User: The target is a plasmid stabilization protein from Hyphomicrobiales, and its sequence, possibly one domain of the whole, is: MIYYLLPRAEEDIEQIGDYLAERSPPAAARLVEAFHEKWLRLTHFPHLGIEREDIMPGIQHVVVADYVALYRVTEEGIEIVRVFHGHRHITAGHL
The binder is a 92-residue minibinder, and its starting sequence is: GGVEAELFEDHARVRIPLPDKTAIIVHFPEGAVEELLKAVGVFKNYIPEDEYEELKKEFEKAVEENKDSLEGLADVAEEYFNKMLKKVRERQ

Here is the predicted structure of the unmutated complex.
């Protein structure tokens, strides 16, 4: 199983990484690696996350540091949809 | 152009952009050959079958020849996925 980054998810990760890099480039690098390590783990354990039917059917979430990643499992692999800060209330409009 | 490989001391990661701007990510060394072959399979939907099958056969041979080298696998992935992306662009 492989994983995919949707354009919005890739933009989310880039923005998070860029913001943190202004404060600490090493911390930004570690966070980006933590995201990818989690995505890889999802390819082995696709249903590790918590179901979020309240947002959209088939959506699940996992936590990485202070962030919540929304993903879904497809025939081709793991699809990373968005990444938000963990204090944010997430609704279908955010997708 | 467009495929990006990142080499680290003990792993590598290859980013393969698709026409819909989704990106496939392949990690080495864990399951690298299997993941690379799955990623190639995605291109079956984007290029003519005869061209796809020819590139897939060449890719499989190149992967086998380089399966013991992180840098070798990353180079093969970059070369062949860029060739496939070129075919996708020619069709569009």
């Amino acid at each position: 199983m492989i994983y995919y980054l949707l354009p919005r998810a890739e933009e989310d990760i880039e923005q998070i990484g860029d913001y943190l890099a202004e404060r600490s480039p090493p911390a930004a690098a570690r966070l980006v690696e933590a995201f990818h390590e989690k995505w890889l783990r999802l390819t082995h354990f696709p249903h590790l996350g918590i179901e979020r039917e309240d947002i959209m059917p088939g959506i699940q979430h996992v936590v990485v540091a202070d962030y919540v990643a929304l993903y879904r499992v497809t025939e081709e692999g793991i699809e990373i949809v968005r990444v938000f800060h963990g204090h944010r209330h997430i609704t279908a409009g955010h997708l | 152009g467009g495929v990006e490989a990142e080499l680290f001391e003990d792993h590598a990661r290859v980013r393969i952009p698709l026409p819909d701007k989704t990106a496939i990510i392949v990690h080495f060394p864990e399951g690298a050959v299997e993941e690379l072959l799955k990623a190639v399979g995605v291109f079956k939907n984007y290029i003519p079958e005869d061209e796809y099958e020819e590139l897939k056969k060449e890719f499989e041979k190149a992967v086998e020849e380089n399966k013991d080298s992180l840098e070798g696998l990353a180079d093969v992935a970059e070369e062949y996925f860029n060739k496939m992306l070129k075919k996708v662009r020619e069709r569009q």
What does the binder face on this target?

Expert: It faces a mixed surface. The target's first strand, M1 to L5, offers greasy and aromatic side chains plus an exposed backbone. Around it sit acidic residues (E10, E33, E76, E79), with H36 and L40 on a nearby helix. The starting binder lays its third strand along that target strand, pairing backbone to backbone with Y3 and L5, while its R13 and R15 form salt bridges with the target's E33 and E10. All of this, including every verdict below, is a prediction model's reading of the interface; none of it was measured in a lab.

User: Take E4 first, on the binder's first strand. Does E4S reduce the binder's affinity for the target?

Expert: No, predicted affinity seems steady. E4 has no lasting contact with the target, and neither does S4. The swap removes a negative charge, but probably too far from the target to matter. The baseline stays as it is.

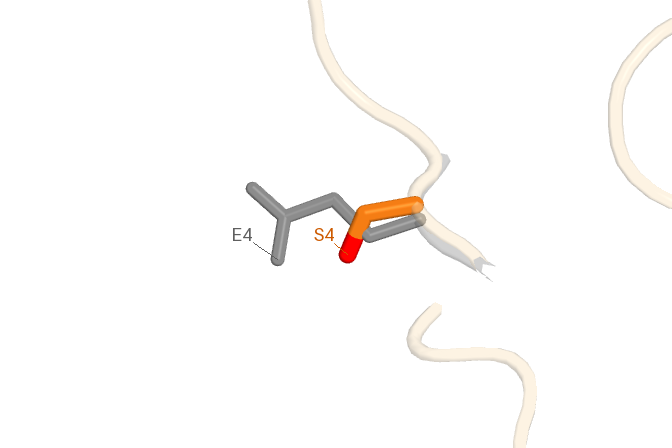
Close-up of E4S, with the old side chain in gray and the new one in orange; no target residue (blue) is close enough to be drawn. Dashes in these pictures mark polar contacts in a single prediction; the text goes by what most predictions agree on, which may be fewer bonds.

User: Now E30, in a loop. Assume E30Q were introduced. Is binding to the target predicted to drop?

Expert: No, it's predicted to stay level. E30 hydrogen-bonds to the target's H44, and Q30 makes no steady contact, so that bond seems to add little here. Glutamine is still polar and about the same size, which may be why the change is tolerated. The baseline is unchanged.

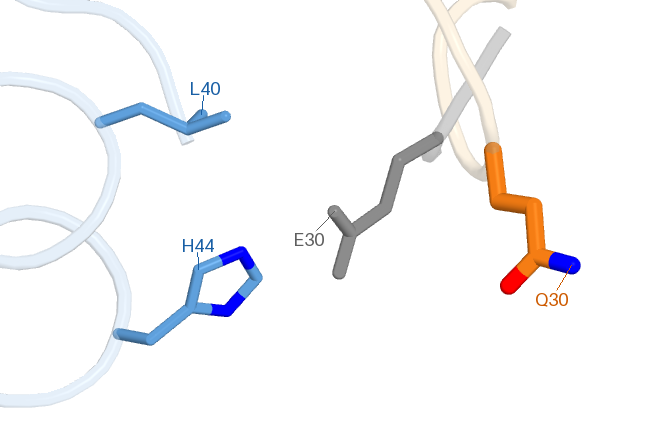
Close-up of E30Q, with target residues L40 and H44.

User: R15 is on the second strand. Is the R15K variant likely to gain or lose affinity for the target?

Expert: Likely to lose affinity, by the prediction. R15 forms a salt bridge with the target's E10. For K15 the model doesn't settle on a trustworthy arrangement, so its contacts can't be read. Lysine is also positive, so charge alone doesn't explain the loss; perhaps arginine's larger charged group, which can form more hydrogen bonds, suits E10 better. R15 stays in the baseline.

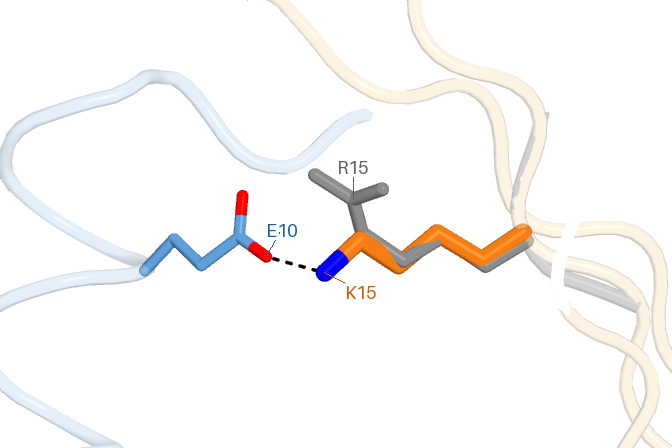
Close-up of R15K, with target residue E10.

User: Next, two swaps together: K21R on the third strand and K38I on the first helix. In the computational model, does the pair tighten or loosen the complex with the target?

Expert: It tightens the complex, so both swaps join the baseline. K21 only grazes the target's P7, whereas R21 forms a salt bridge with E11. K38 makes slight contact with M1 and I2, whereas I38 packs against both and E76. A positive charge facing an acid and a greasy side chain facing greasy ones are both plausible gains, but this variant can't say which matters more.

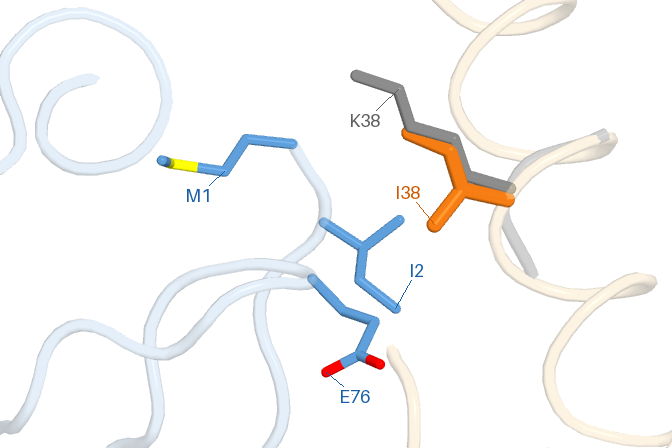
Close-up of the K38I swap, with target residues M1, I2 and E76.

User: With R21 now in the baseline, has the R21L version improved predicted binding to the target?

Expert: No, predicted binding has declined. L21 packs on the target's Y4 but gives up the salt bridge with E11. The pose shifts too: T22 gains a backbone pairing with L5 and a hydrogen bond to E10, and I24 pairs with Y3, while H11 loses E33 and A23 loses its pairing with L5. Losing a positive charge near acidic residues probably outweighs the new contacts. R21 stays.

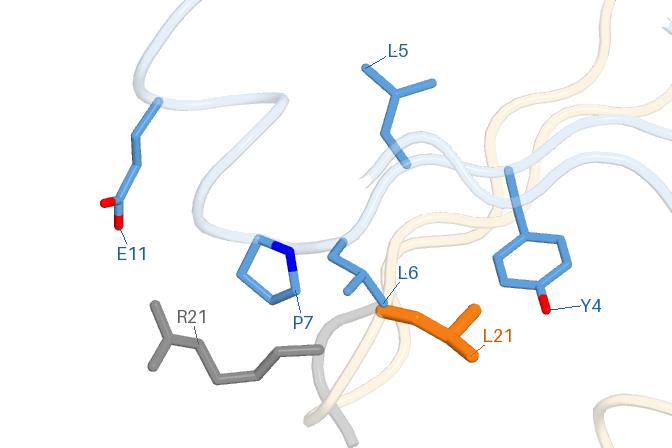
Close-up of R21L, with target residues Y4, L5, L6, P7 and E11.

User: H11 sits in a loop. Does H11Y reduce the binder's affinity for the target?

Expert: Yes, predicted affinity seems to decrease. Yet H11 hydrogen-bonds to the target's E33, and Y11 does the same. The listed contacts don't explain the drop, so the cause stays open. The baseline keeps H11.

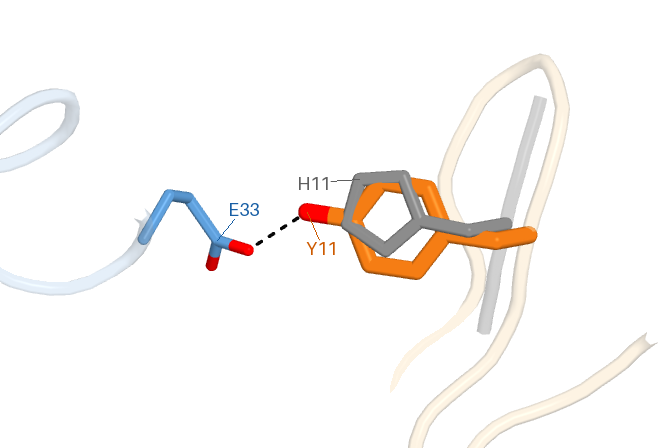
Close-up of H11Y, with target residue E33.

User: Assume P29E were introduced, in another loop. Is binding to the target predicted to drop?

Expert: Yes, it's predicted to drop. Neither P29 nor E29 holds a steady contact with the target. The losses are elsewhere: F8 and H11 both let go of E33, and E35 comes off I2. One possible reason is that the swap adds negative charge to a binder facing an already acidic surface. P29 remains.

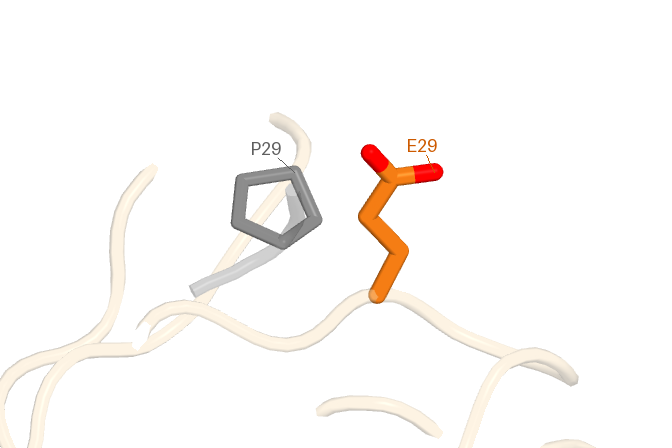
Close-up of P29E; no target residue is close enough to be drawn.

User: T22 is on the pairing strand. Is the T22H variant likely to gain or lose affinity for the target?

Expert: Likely to lose a great deal, according to the model. T22 packs against the target's Y4 and L6. With H22 the model gives no arrangement it trusts, so there are no new contacts to interpret. Histidine is much bulkier than threonine, and may simply not fit. The baseline keeps T22.

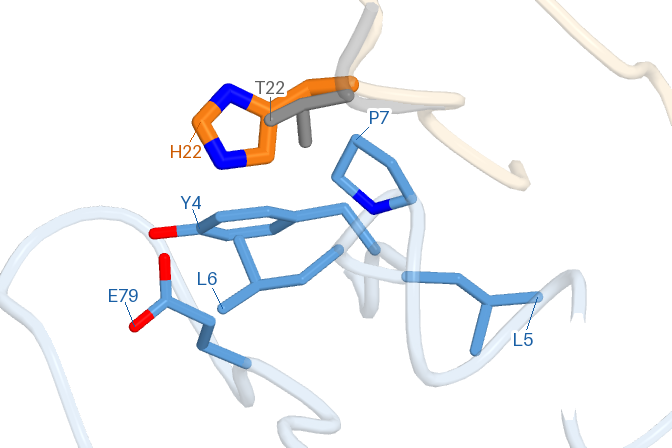
Close-up of T22H, with target residues Y4, L5, L6, P7 and E79.

User: Back to the loop at E30. In the computational model, does E30A tighten or loosen the complex with the target?

Expert: It loosens the complex severely. In this baseline E30 hydrogen-bonds to the target's H44 and packs against it; the A30 pose is too uncertain to read. Losing the H44 bond can't be the whole story, since E30Q lost it and held level, though on an earlier baseline. Alanine is both small and nonpolar, so position 30 may need a longer, polar side chain. E30 stays.

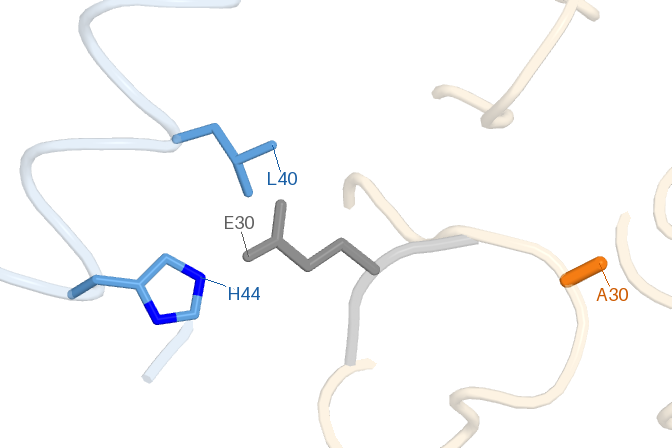
Close-up of E30A, the variant laid onto the earlier design's pose, with target residues L40 and H44.

User: A12 is on the second strand. Compared with the baseline, has the A12V version improved predicted binding to the target?

Expert: Yes, predicted binding has improved by a wide margin, and V12 enters the baseline. Neither A12 nor V12 holds a steady contact with the target, so the effect looks indirect. The pose shifts, and R21 now packs on Y4 and forms salt bridges with E76 and E79. In exchange, H11 loses E33, T22 loses Y4 and A23 loses its pairing with L5. The extra charge pairing at R21 may account for the gain; why V12 brings it about isn't clear from the contacts.

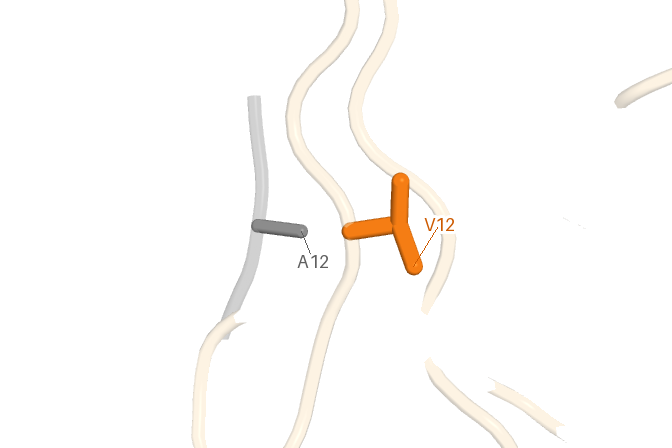
Close-up of A12V; no target residue is close enough to be drawn.

User: Does R13M, on the same strand, reduce the binder's affinity for the target?

Expert: Yes, predicted affinity seems to decrease. R13 forms a salt bridge with the target's E33 and packs on H36, while M13 has no steady contact. F28 also comes away from L40. Methionine has no charge to offer E33, which probably explains part of the loss. R13 stays.

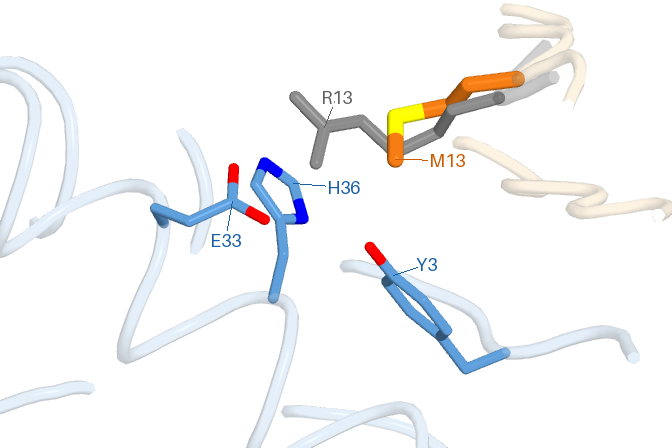
Close-up of R13M, with target residues Y3, E33 and H36.

User: I24 is in the middle of the pairing strand. Assume I24F were introduced. Is binding to the target predicted to drop?

Expert: No, it's predicted to rise, and F24 joins the baseline. Both residues pair with Y3 through the backbone and pack on Y3 and L5; F24 also reaches H36. A larger, aromatic side chain probably covers more of this patch. One blemish appears: the binder's E6 now sits close to the target's E33, two negative charges side by side.

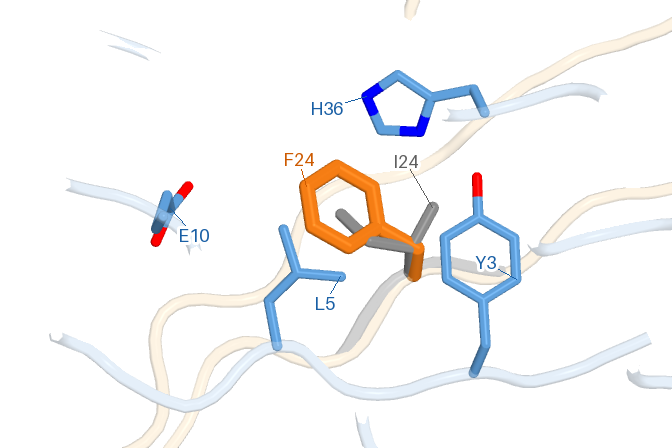
Close-up of I24F, with target residues Y3, L5, E10 and H36.

User: Its neighbor is A23. Is the A23N variant likely to gain or lose affinity for the target?

Expert: Likely to lose affinity, in the model's view. A23 packs on the target's Y4, and N23 packs on both I2 and Y4. But R21 loses its salt bridge with E79, I25 loses I2, and V26 loses its backbone pairing with M1. A bulkier, polar side chain may sit poorly against this greasy strand. A23 stays.

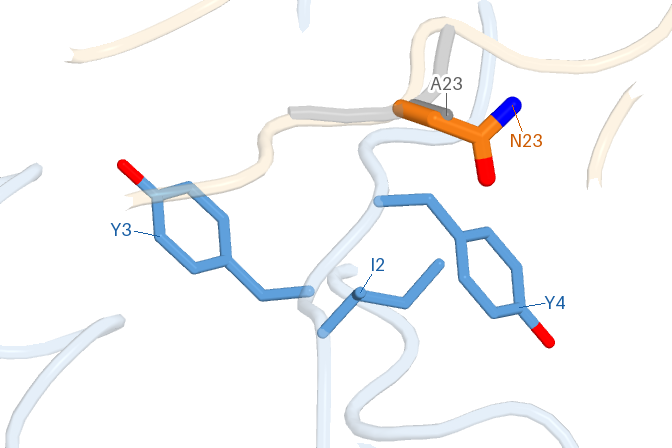
Close-up of A23N, with target residues I2, Y3 and Y4.

User: Another pair: R13Q and F24A. In the computational model, do they tighten or loosen the complex with the target?

Expert: Together they loosen it severely. Q13 hydrogen-bonds to Y3 and H36 and still packs on H36, but R13's salt bridge with E33 is gone. A24 keeps the backbone pairing and packing with Y3 but loses L5 and H36. F8 also trades E33 for H36. Lost charge and lost aromatic bulk are both plausible causes, and this variant can't separate them. The baseline keeps R13 and F24.

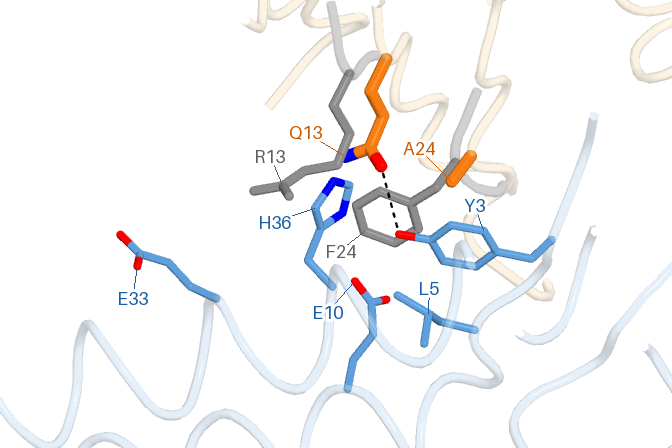
Close-up of F24A and R13Q, with target residues Y3, L5, E10, E33 and H36.

User: And F24M with V26M, both on the third strand: has that version improved predicted binding to the target over the baseline?

Expert: No, predicted binding has declined sharply. M24 keeps Y3 and L5 but loses H36. M26 keeps its backbone pairing with M1 and its packing on L40 but loses Y3. The crowding of E6 against E33 disappears, yet that doesn't rescue the variant. Methionine lacks phenylalanine's aromatic ring, which may matter at 24, but the two swaps can't be told apart here. Neither is kept.

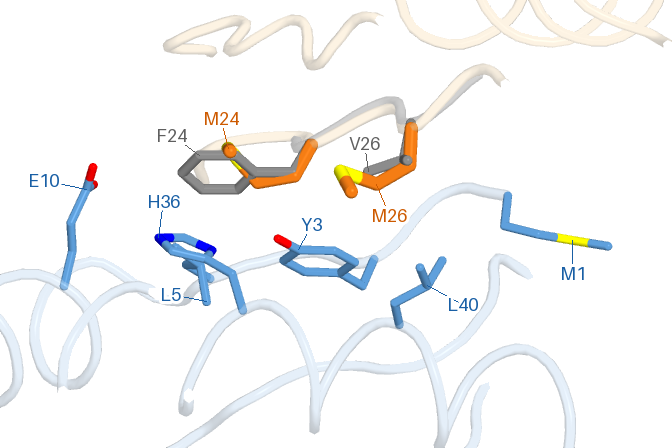
Close-up of F24M and V26M, with target residues M1, Y3, L5, E10, H36 and L40.

User: F8 is in a loop near the target's E33. Does F8K reduce the binder's affinity for the target?

Expert: Yes, predicted affinity seems to decrease greatly. F8 packs on E33, while K8 finds no steady contact, even though its positive charge might seem a match for that acid. Bulky, nonpolar cover probably counts for more than charge at this spot. F8 stays.

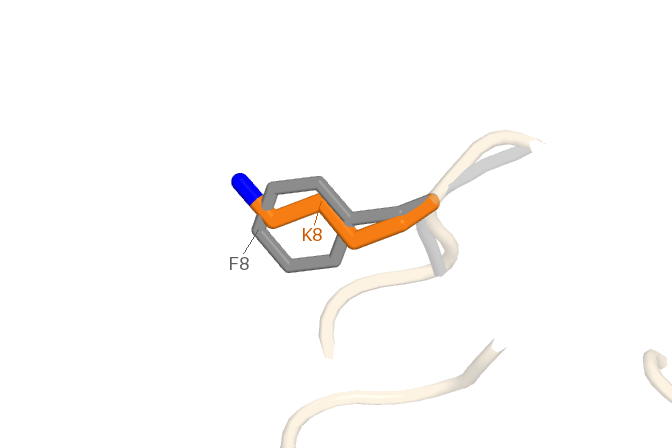
Close-up of F8K, the old binder laid onto the new pose; no target residue is close enough to be drawn.

User: Now F24M by itself. Assume it were introduced. Is binding to the target predicted to drop?

Expert: Yes, it's predicted to drop, and by a lot. M24 packs on I2 and Y4 instead of Y3, L5 and H36, and its backbone pairing with Y3 is lost. The pose shifts: L18 and T22 pick up Y4, but R21 loses both Y4 and the salt bridge with E76. So this swap alone is enough for a large loss, probably because methionine can't replace the aromatic ring; what V26M adds remains unknown. F24 stays.

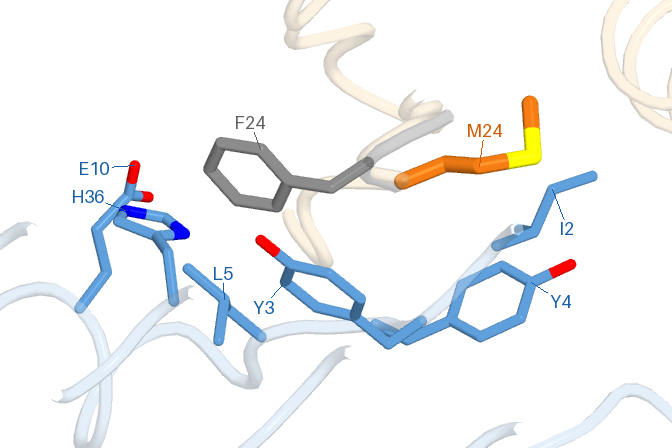
Close-up of F24M, with target residues I2, Y3, Y4, L5, E10 and H36.

User: Back to T22. Is the T22V variant likely to gain or lose affinity for the target?

Expert: Likely neither; predicted affinity probably holds. T22 pairs with L5 through its backbone, and its side chain hydrogen-bonds to E10 and packs on it. V22 keeps the pairing and loses the E10 contacts, so those seem to add little. Valine is close to threonine in size, which may be why it is accepted where histidine wasn't. The baseline keeps T22.

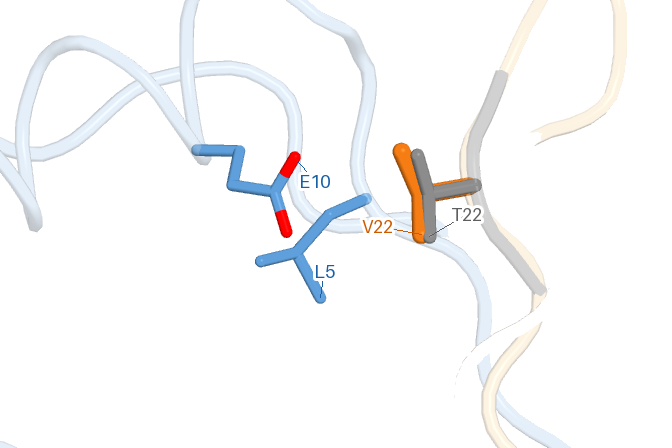
Close-up of T22V, with target residues L5 and E10.

User: And R13Q alone: in the computational model, does it tighten or loosen the complex with the target?

Expert: It loosens the complex severely. Q13 again bonds to Y3 and H36 but loses the salt bridge with E33. F8 also leaves E33, and F28 leaves L40. A neutral side chain probably can't replace a positive one beside this acid. R13Q is therefore enough for a large loss without F24A, whose own share stays unresolved. The baseline keeps R13.

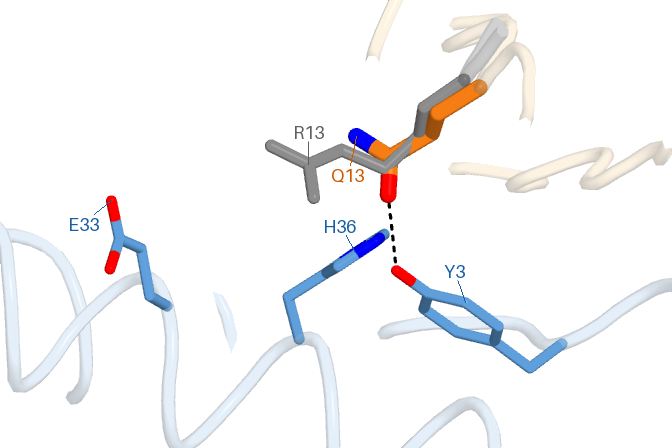
Close-up of R13Q, with target residues Y3, E33 and H36.

User: So which design comes out best, and what does this target want from a binder?

Expert: The best is the baseline as it now stands: the start plus K21R, K38I, A12V and I24F, predicted to bind far better than the starting design. Its sequence is: GGVEAELFEDHVRVRIPLPDRTAFIVHFPEGAVEELLIAVGVFKNYIPEDEYEELKKEFEKAVEENKDSLEGLADVAEEYFNKMLKKVRERQ

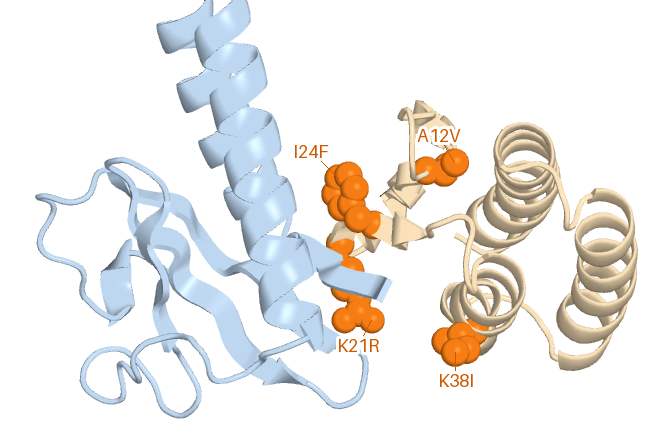
The whole final complex, with the target in pale blue, the binder in pale orange, and the side chains that differ from the start as orange spheres.

The predictions favor arginines facing the target's acids: R13 toward E33, R15 toward E10, and R21 toward E76 and E79. Neutral swaps at 13 and 21 are predicted to cost affinity, and at 15 even lysine does.

Between those charges, they favor a strand that pairs with the target's first strand and carries the right side chains. Position 24 wants an aromatic ring over Y3, L5 and H36: phenylalanine is predicted to beat isoleucine, and methionine does badly. Position 23 does better small, and 22 accepts threonine or valine but not bulky histidine. In the loop before, F8 should stay large and nonpolar. V26 and F28 cover M1 and L40, though neither was tested by itself.

Some lessons are less certain. Valine at 12 helps greatly without touching the target. I38 arrived together with R21 and isn't among the final design's main contacts, so its value is unclear. Position 30 tolerates glutamine but not alanine, and tyrosine at 11 hurts for no visible reason.

What to avoid, on these predictions, is removing positive charge beside the acids, adding negative charge at 29, putting a polar side chain at 23, or trimming the aromatic residues at 8 and 24.